A nanobody against an archaeal BrnT family toxin

A phenylalanine on one strand of this archaeal BrnT family toxin lies amid a varied site, with hydrophobic strand residues, helical histidines and an asparagine-bearing loop around it. The binder is a nanobody, numbered sequentially along its chain. Every structure here, and every verdict on whether a change strengthens, weakens or maintains binding, comes from computation rather than measurement.

Target sequence: MPDWKNIKLLYGDNTLDHIARHRVSLSEVHNVFDGFFIPYRINVNGALRYFVLGESYGRVLVVILEPSGTNEMLLITAFDAPDSKKKLYRGKLKSE

Starting nanobody: EVQLVESGGGLVQAGGSLRLSCVASGISSGLRFAAWYRQPPGNERDWVATILDDETSYADSVKGRFTVSRDNAKNTLYLQMNSLEPEDTATYYCWDIAEQIWGQGTLVTVSS

A model of the two together, with the target as the first chain:
């Protein structure tokens, strides 16, 4: 189980270009981990990844991570959450 | 409520080709972040290919033979399967990563 409060994000220039195509900045990704977020385990490329649902000042985002070393997470992509996941996130937030 | 329906499966001879379709209905993200999986008879679901917006990746066993594409106007994801082998026999599933939902699957049988 990752220590989500102490994760270190790893990324290359290609990744930053990819999330920029989704109009997501690196600072918005960091904001997800500074607030309330919900991590889910998923298996996408035959390997463990995390689907993280969170927000940056009201903008609900999905962040996809691949574990890389102790508490290190490779940033794969990030994008606006679909409406169904926005509702899920906001419902969970109200319960906190 | 988003639903995914796969189609295009069937019986094909080794060396042949098939194109699978996955159609999203309802209000969806347009299958921009999606994957194909397959479940061989009596086995677990295996990853086949992923599309993350305009980037694709493939399992080693299918590289060069399978191609993922998307028709945004039709909310449809495709899997073009060429040079099919008996080991490709499986039920193929579409997965919408953003919605975290699966389709019902379509059976592909490759005979020698």
């Amino acid at each position: 189980m990752p220590d989500w409060k102490n994760i270190k994000l790893l990324y290359g220039d290609n990744t930053l270009d990819h999330i920029a195509r989704h109009r997501v900045s690196l600072s918005e990704v960091h904001n997800v981990f500074d607030g309330f977020f919900i991590p889910y385990r998923i298996n996408v490329n035959g390997a463990l990844r995390y689907f993280v649902l969170g927000e940056s000042y009201g903008r609900v985002l999905v962040v996809i991570l691949e574990p890389s070393g102790t508490n290190e997470m490779l940033l794969i992509t990030a994008f606006d959450a679909p409406d169904s996941k926005k509702k899920l996130y906001r419902g969970k937030l109200k319960s906190e | 409520e988003v639903q995914l329906v796969e189609s295009g499966g069937g019986l094909v001879q080794a060396g042949g080709s098939l194109r699978l379709s996955c159609v999203a209905s309802g209000i969806s993200s347009g299958l921009r972040f999606a994957a194909w999986y397959r479940q061989p008879p009596g086995n677990e679901r295996d990853w086949v290919a992923t599309i993350l917006d305009d980037e694709t990746s493939y399992a080693d066993s299918v590289k060069g033979r399978f191609t993922v594409s998307r028709d945004n106007a039709k909310n449809t994801l495709y899997l073009q399967m060429n040079s099919l082998e008996p080991e490709d026999t499986a039920t193929y599933y579409c997965w919408d990563i953003a919605e975290q939902i699966w389709g019902q699957g379509t059976l592909v049988t490759v005979s020698s």

Each mutant is compared with the reference, the best design so far, which is initially the starting nanobody. Changes are always to the binder, mostly in its recognition loops, CDR1 to CDR3.

The first mutant changes isoleucine 97 to valine and glutamine 100 to leucine, both in CDR3, and predicted affinity is about the same. Leucine keeps glutamine's packing on target Phe51 and Lys85, while the shorter valine gives up packing on target Val44. Binder Glu55 also loses target His18. The reference stays.

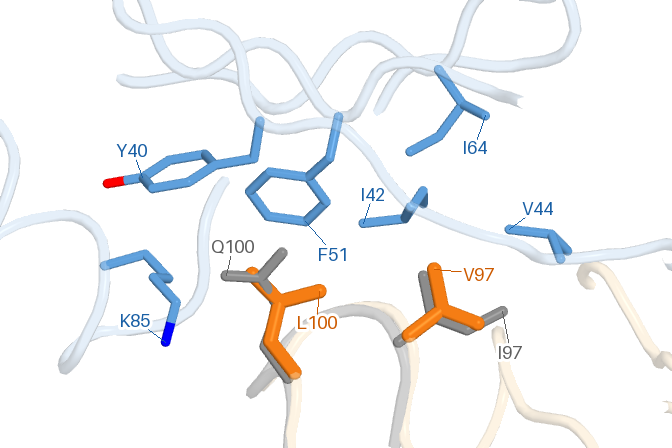
Isoleucine 97 to valine and glutamine 100 to leucine near target Val44, Phe51 and Lys85, with old side chains gray, new ones orange and target residues blue. Each close-up shows one of several predicted models, with close polar atoms joined by dashes; the text follows the consensus of the predictions, so the two can differ.

With phenylalanine 33 to tyrosine in CDR1 and glutamine 100 to phenylalanine, predicted binding is weaker. Tyrosine keeps target Phe79 and hydrogen-bonds to target His22, while the new phenylalanine adds packing on target Tyr40 and Ile42. However, binder Asp54 loses its salt bridge to target Arg21, which may offset these gains.

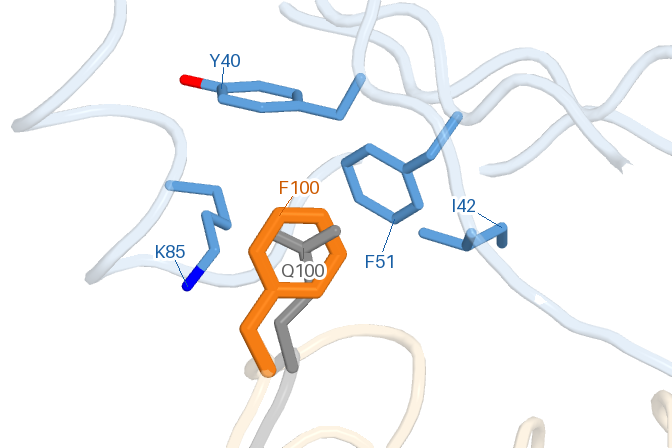
Glutamine 100 to phenylalanine, with target Tyr40, Ile42, Phe51 and Lys85.

Changing arginine 32 to methionine and glutamate 99 to leucine makes predicted affinity fall sharply. No reliable complex emerges. The arginine only grazed target His22, but the glutamate packed on target Pro82 and hydrogen-bonded to Ser84, a bond leucine's side chain cannot make.

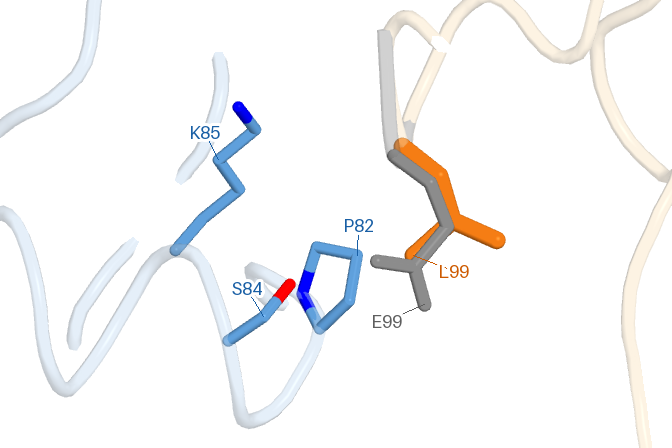
Glutamate 99 to leucine, with target Pro82, Ser84 and Lys85.

Phenylalanine 33 to methionine, aspartate 54 to leucine, glutamate 55 to lysine and glutamate 99 to asparagine together rank far lower. The original residues engaged target Phe79, His22, Arg21, His18 and Ser84. With so much altered and no dependable model, the cause cannot be singled out.

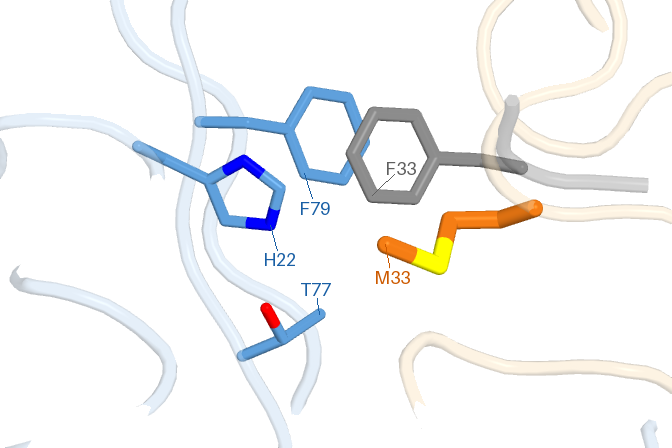
Phenylalanine 33 to methionine, with target His22, Thr77 and Phe79.

A mutant with phenylalanine 33 to valine and glutamine 100 to asparagine is predicted to bind worse. Both side chains shrink: valine scarcely reaches target Phe79, and asparagine finds no stable partner. The nanobody shifts, making new packing elsewhere but losing hydrogen bonds to target Asn43 and Asn45.

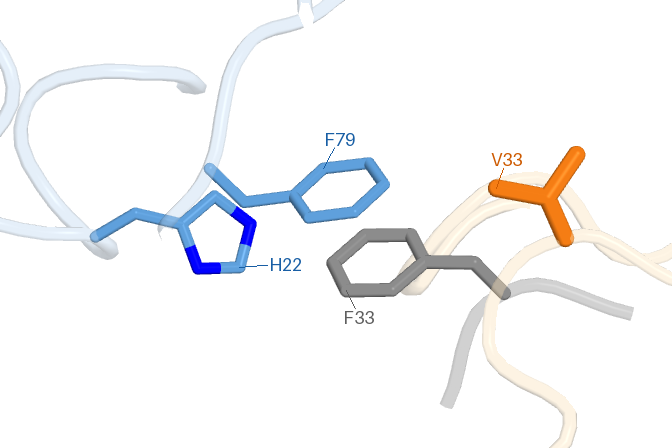
Phenylalanine 33 to valine, with target His22 and Phe79.

Next come leucine 52 to phenylalanine in CDR2 and glutamate 99 to methionine, and predicted binding is much weaker. The binder's placement becomes uncertain. The leucine only brushed target Ile76, so losing glutamate's bond to target Ser84 is a plausible cause, though the larger ring could also crowd the interface.

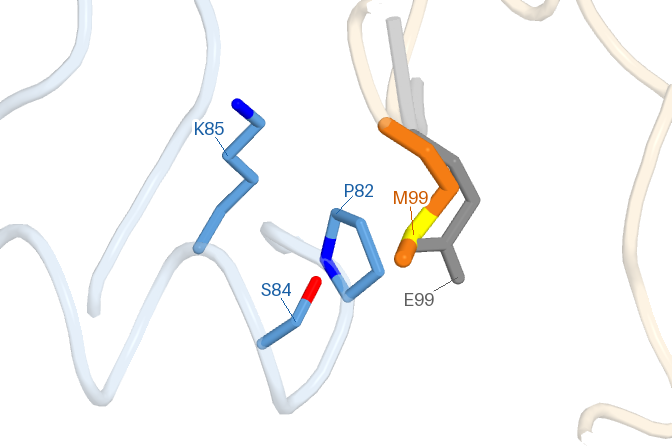
Glutamate 99 to methionine, with target Pro82, Ser84 and Lys85.

Tryptophan 95 to phenylalanine and alanine 98 to proline, both in CDR3, leave predicted affinity essentially unchanged. Neither ring at 95 holds a lasting target contact, and proline rests on target Phe79 and Pro82 as alanine did. Binder Gln100 slips off target Lys85. The reference stays.

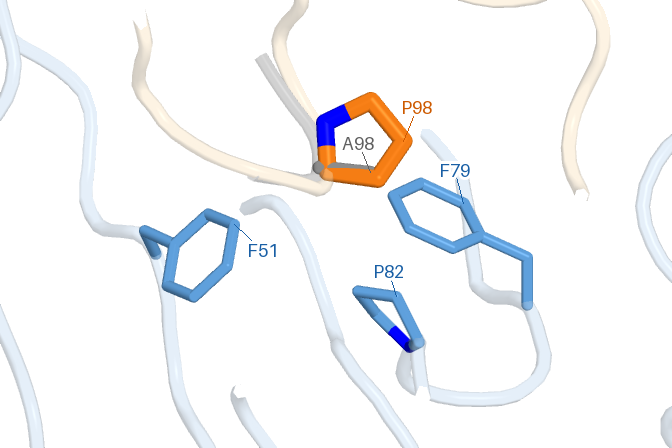
Alanine 98 to proline, with target Phe51, Phe79 and Pro82.

Pairing phenylalanine 33 to tyrosine with glutamine 100 to glutamate gives a mutant predicted to bind far more weakly. It has no trustworthy docked structure. The same tyrosine allowed one earlier, so suspicion falls on placing a charge against target Phe51, even with the target's Lys85 nearby.

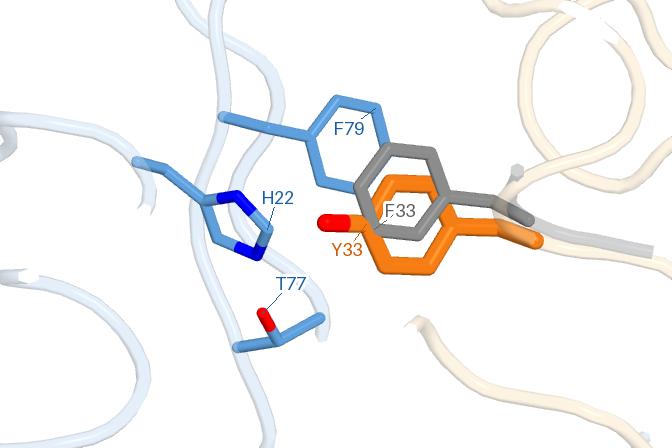
Phenylalanine 33 to tyrosine, with target His22, Thr77 and Phe79.

The mutant carrying phenylalanine 33 to tryptophan and threonine 50 to aspartate ranks much lower. Its position on the target is unresolved. Tryptophan may be too bulky beside target His22 and Phe79, or aspartate may be a poor substitute for threonine's hydrogen bond to target Asn45.

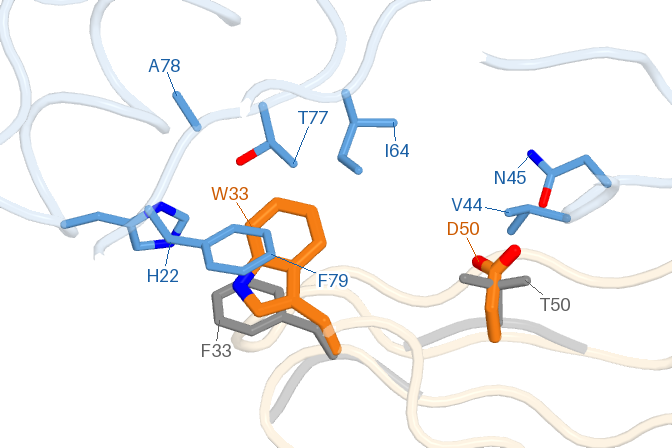
Phenylalanine 33 to tryptophan and threonine 50 to aspartate, laid onto the reference pose near target His22, Asn45 and Phe79.

With aspartate 54 to glutamine, isoleucine 97 to leucine, alanine 98 to valine and glutamate 99 to glycine, predicted affinity falls steeply. No convincing complex forms. The changes remove the side chains that bonded to target Arg21 and Ser84 and reshape those against target Val44 and Phe79; any could contribute.

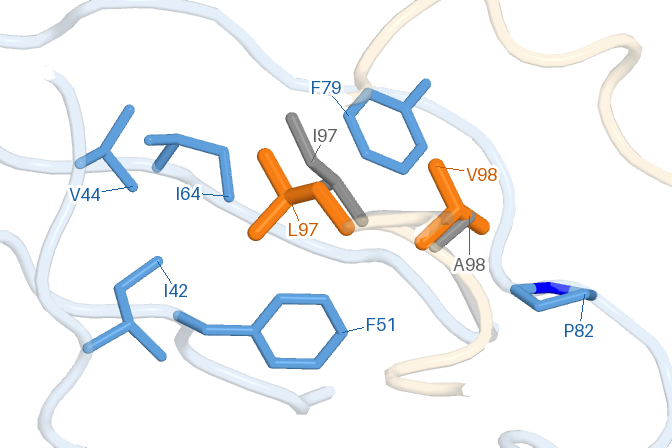
Isoleucine 97 to leucine and alanine 98 to valine, with target Val44, Phe51, Phe79 and Pro82.

Threonine 50 to leucine plus isoleucine 97 to aspartate is predicted to bind far worse. The binding arrangement is again uncertain. Leucine lacks the hydroxyl that bonded to target Asn45, and aspartate brings a charge to the hydrophobic surface around target Val44, where shedding its water would probably be costly.

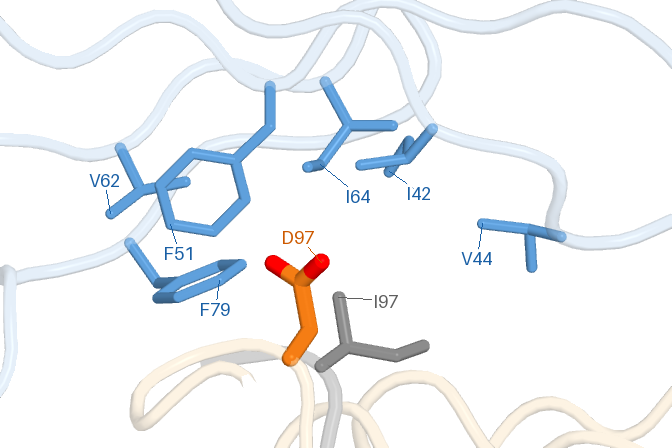
Isoleucine 97 to aspartate, laid onto the reference pose near target Ile42, Val44, Phe51 and Ile64.

Phenylalanine 33 to serine and serine 57 to glycine weaken predicted binding. The small serine hardly meets target Phe79, and glycine loses a faint contact with target Asn45. Binder Asp53 gains a hydrogen bond to target Thr77, apparently too little to replace the ring's packing.

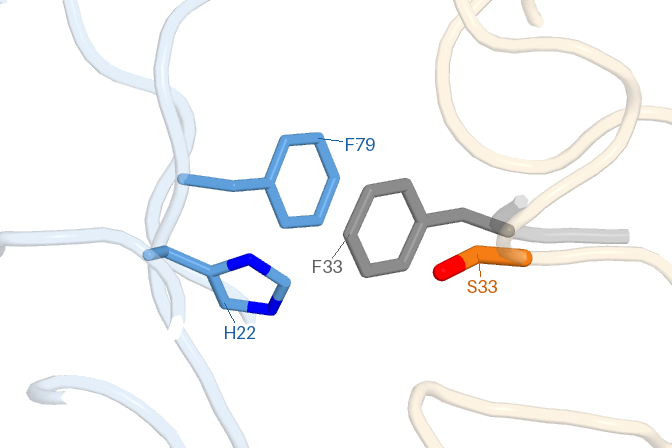
Phenylalanine 33 to serine, with target His22 and Phe79.

A mutant with glutamate 55 to lysine and glutamine 100 to leucine is predicted to bind more tightly. Lysine largely gives up glutamate's hold on target His18, while leucine offers a nonpolar surface to target Phe51 and the aliphatic stem of Lys85. Binder Tyr37 and Trp95 gain contacts with target Asn43. Leucine brought no gain in the first mutant, so the credit belongs to the pair. This becomes the reference.

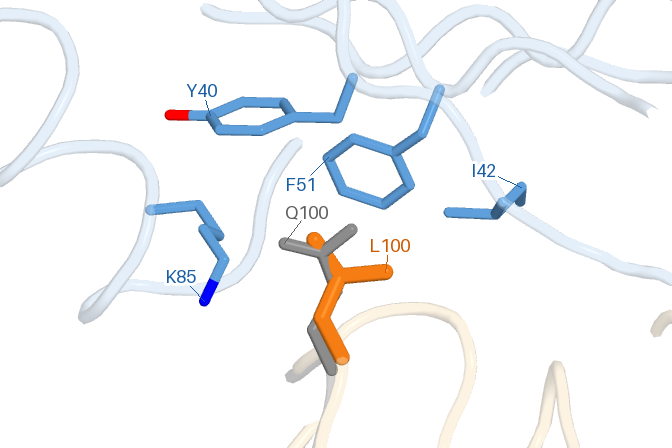
Glutamine 100 to leucine, with target Tyr40, Ile42, Phe51 and Lys85.

Adding phenylalanine 33 to tyrosine, leucine 52 to glutamate, isoleucine 97 to valine and alanine 98 to proline makes predicted affinity rise. Tyrosine keeps target Phe79, trades His22 for Val44 and hydrogen-bonds to Arg49. Glutamate replaces glancing contacts with hydrogen bonds to target His18 and Thr77. Valine touches lightly, as isoleucine did in the reference, and proline preserves packing on target Phe79 and Pro82. The new polar bonds may explain the gain, though none is isolated. All four changes carry forward.

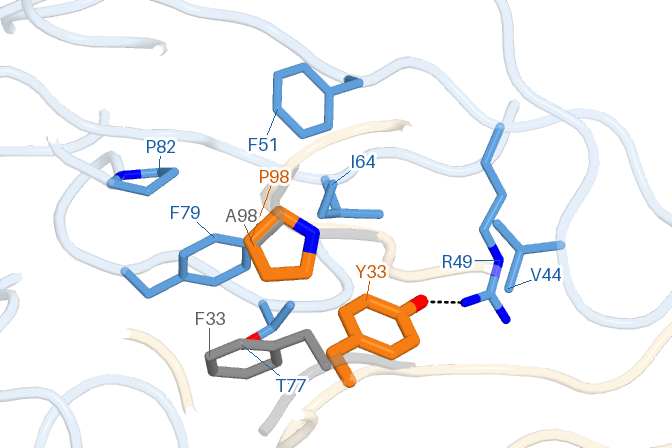
Phenylalanine 33 to tyrosine and alanine 98 to proline, with target Val44, Arg49, Phe79 and Pro82.

Serine 28 to threonine, with the reversions valine 97 to isoleucine, proline 98 to alanine and leucine 100 to glutamine, ranks far lower. Threonine loses serine's slight touch on target Pro82 and Asp83. Isoleucine packs on target Val44 and glutamine keeps leucine's partners, but alanine misses target Pro82. Binder Tyr33 leaves target Val44 and Arg49 for His18, His22 and Thr77, suggesting that CDR3 influences how it sits.

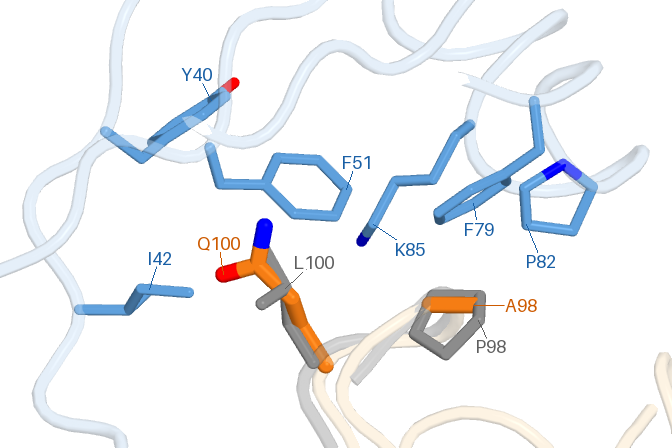
Leucine 100 to glutamine and proline 98 to alanine, with target Phe51, Phe79, Pro82 and Lys85.

With serine 28 to threonine and tryptophan 95 to phenylalanine, predicted binding is stronger. Threonine makes no persistent target contact. Tryptophan had come to pack on target Ile42, Asn43 and Val44; phenylalanine keeps only Val44, while binder Ser57 gains a hydrogen bond to target Asn45. These contacts do not clearly explain the gain. Both changes are kept.

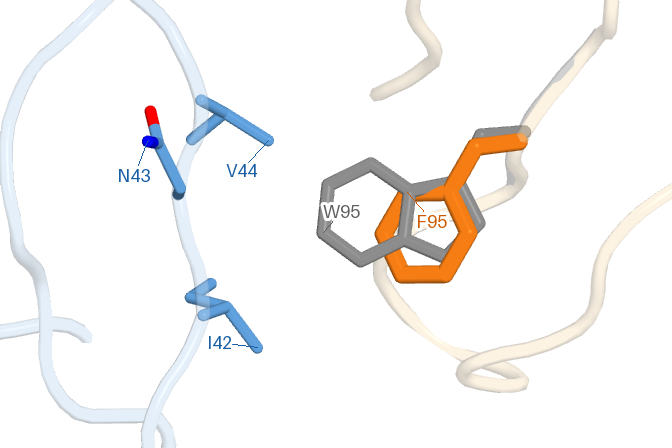
Tryptophan 95 to phenylalanine, with target Ile42, Asn43 and Val44.

This last mutant is the best overall, predicted to bind far better than the start through a confidently modelled interface. It carries Thr28, Tyr33, Glu52, Lys55, Phe95, Val97, Pro98 and Leu100.

Final nanobody: EVQLVESGGGLVQAGGSLRLSCVASGITSGLRYAAWYRQPPGNERDWVATIEDDKTSYADSVKGRFTVSRDNAKNTLYLQMNSLEPEDTATYYCFDVPELIWGQGTLVTVSS

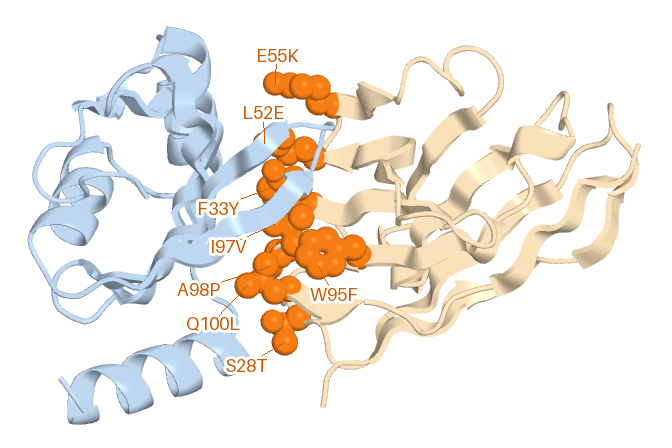
The final complex, with the target pale blue, the binder pale orange and side chains that differ from the start as orange spheres.

The predictions favor covering the target's hydrophobic strands with closely fitted side chains. Binder position 33 suits a six-membered aromatic ring, in the final design a tyrosine that packs on target Val44, Ile64 and Phe79 and bonds to Arg49. In CDR3, Phe95 meets target Val44, Val97 meets Phe51, Pro98 rests on Phe79 and Pro82, and Leu100 covers Tyr40, Phe51 and Lys85.

Around this patch they favor polar partners: binder Glu99 for target Ser84 and Lys85, binder Asp53 for target His18 and His22, and binder Ser57 for target Asn45. The framework contributes too, with Tyr37 bonding to the backbone of target Asn43 and Trp47 packing on target Asn45 and Gly46.

They disfavor small residues or tryptophan at binder position 33, acidic residues at 97 or 100, and replacing Thr50 or Glu99. Since every mutant combines changes, these preferences are inferences, and a side chain that seems neutral with one set of neighbors may contribute with another.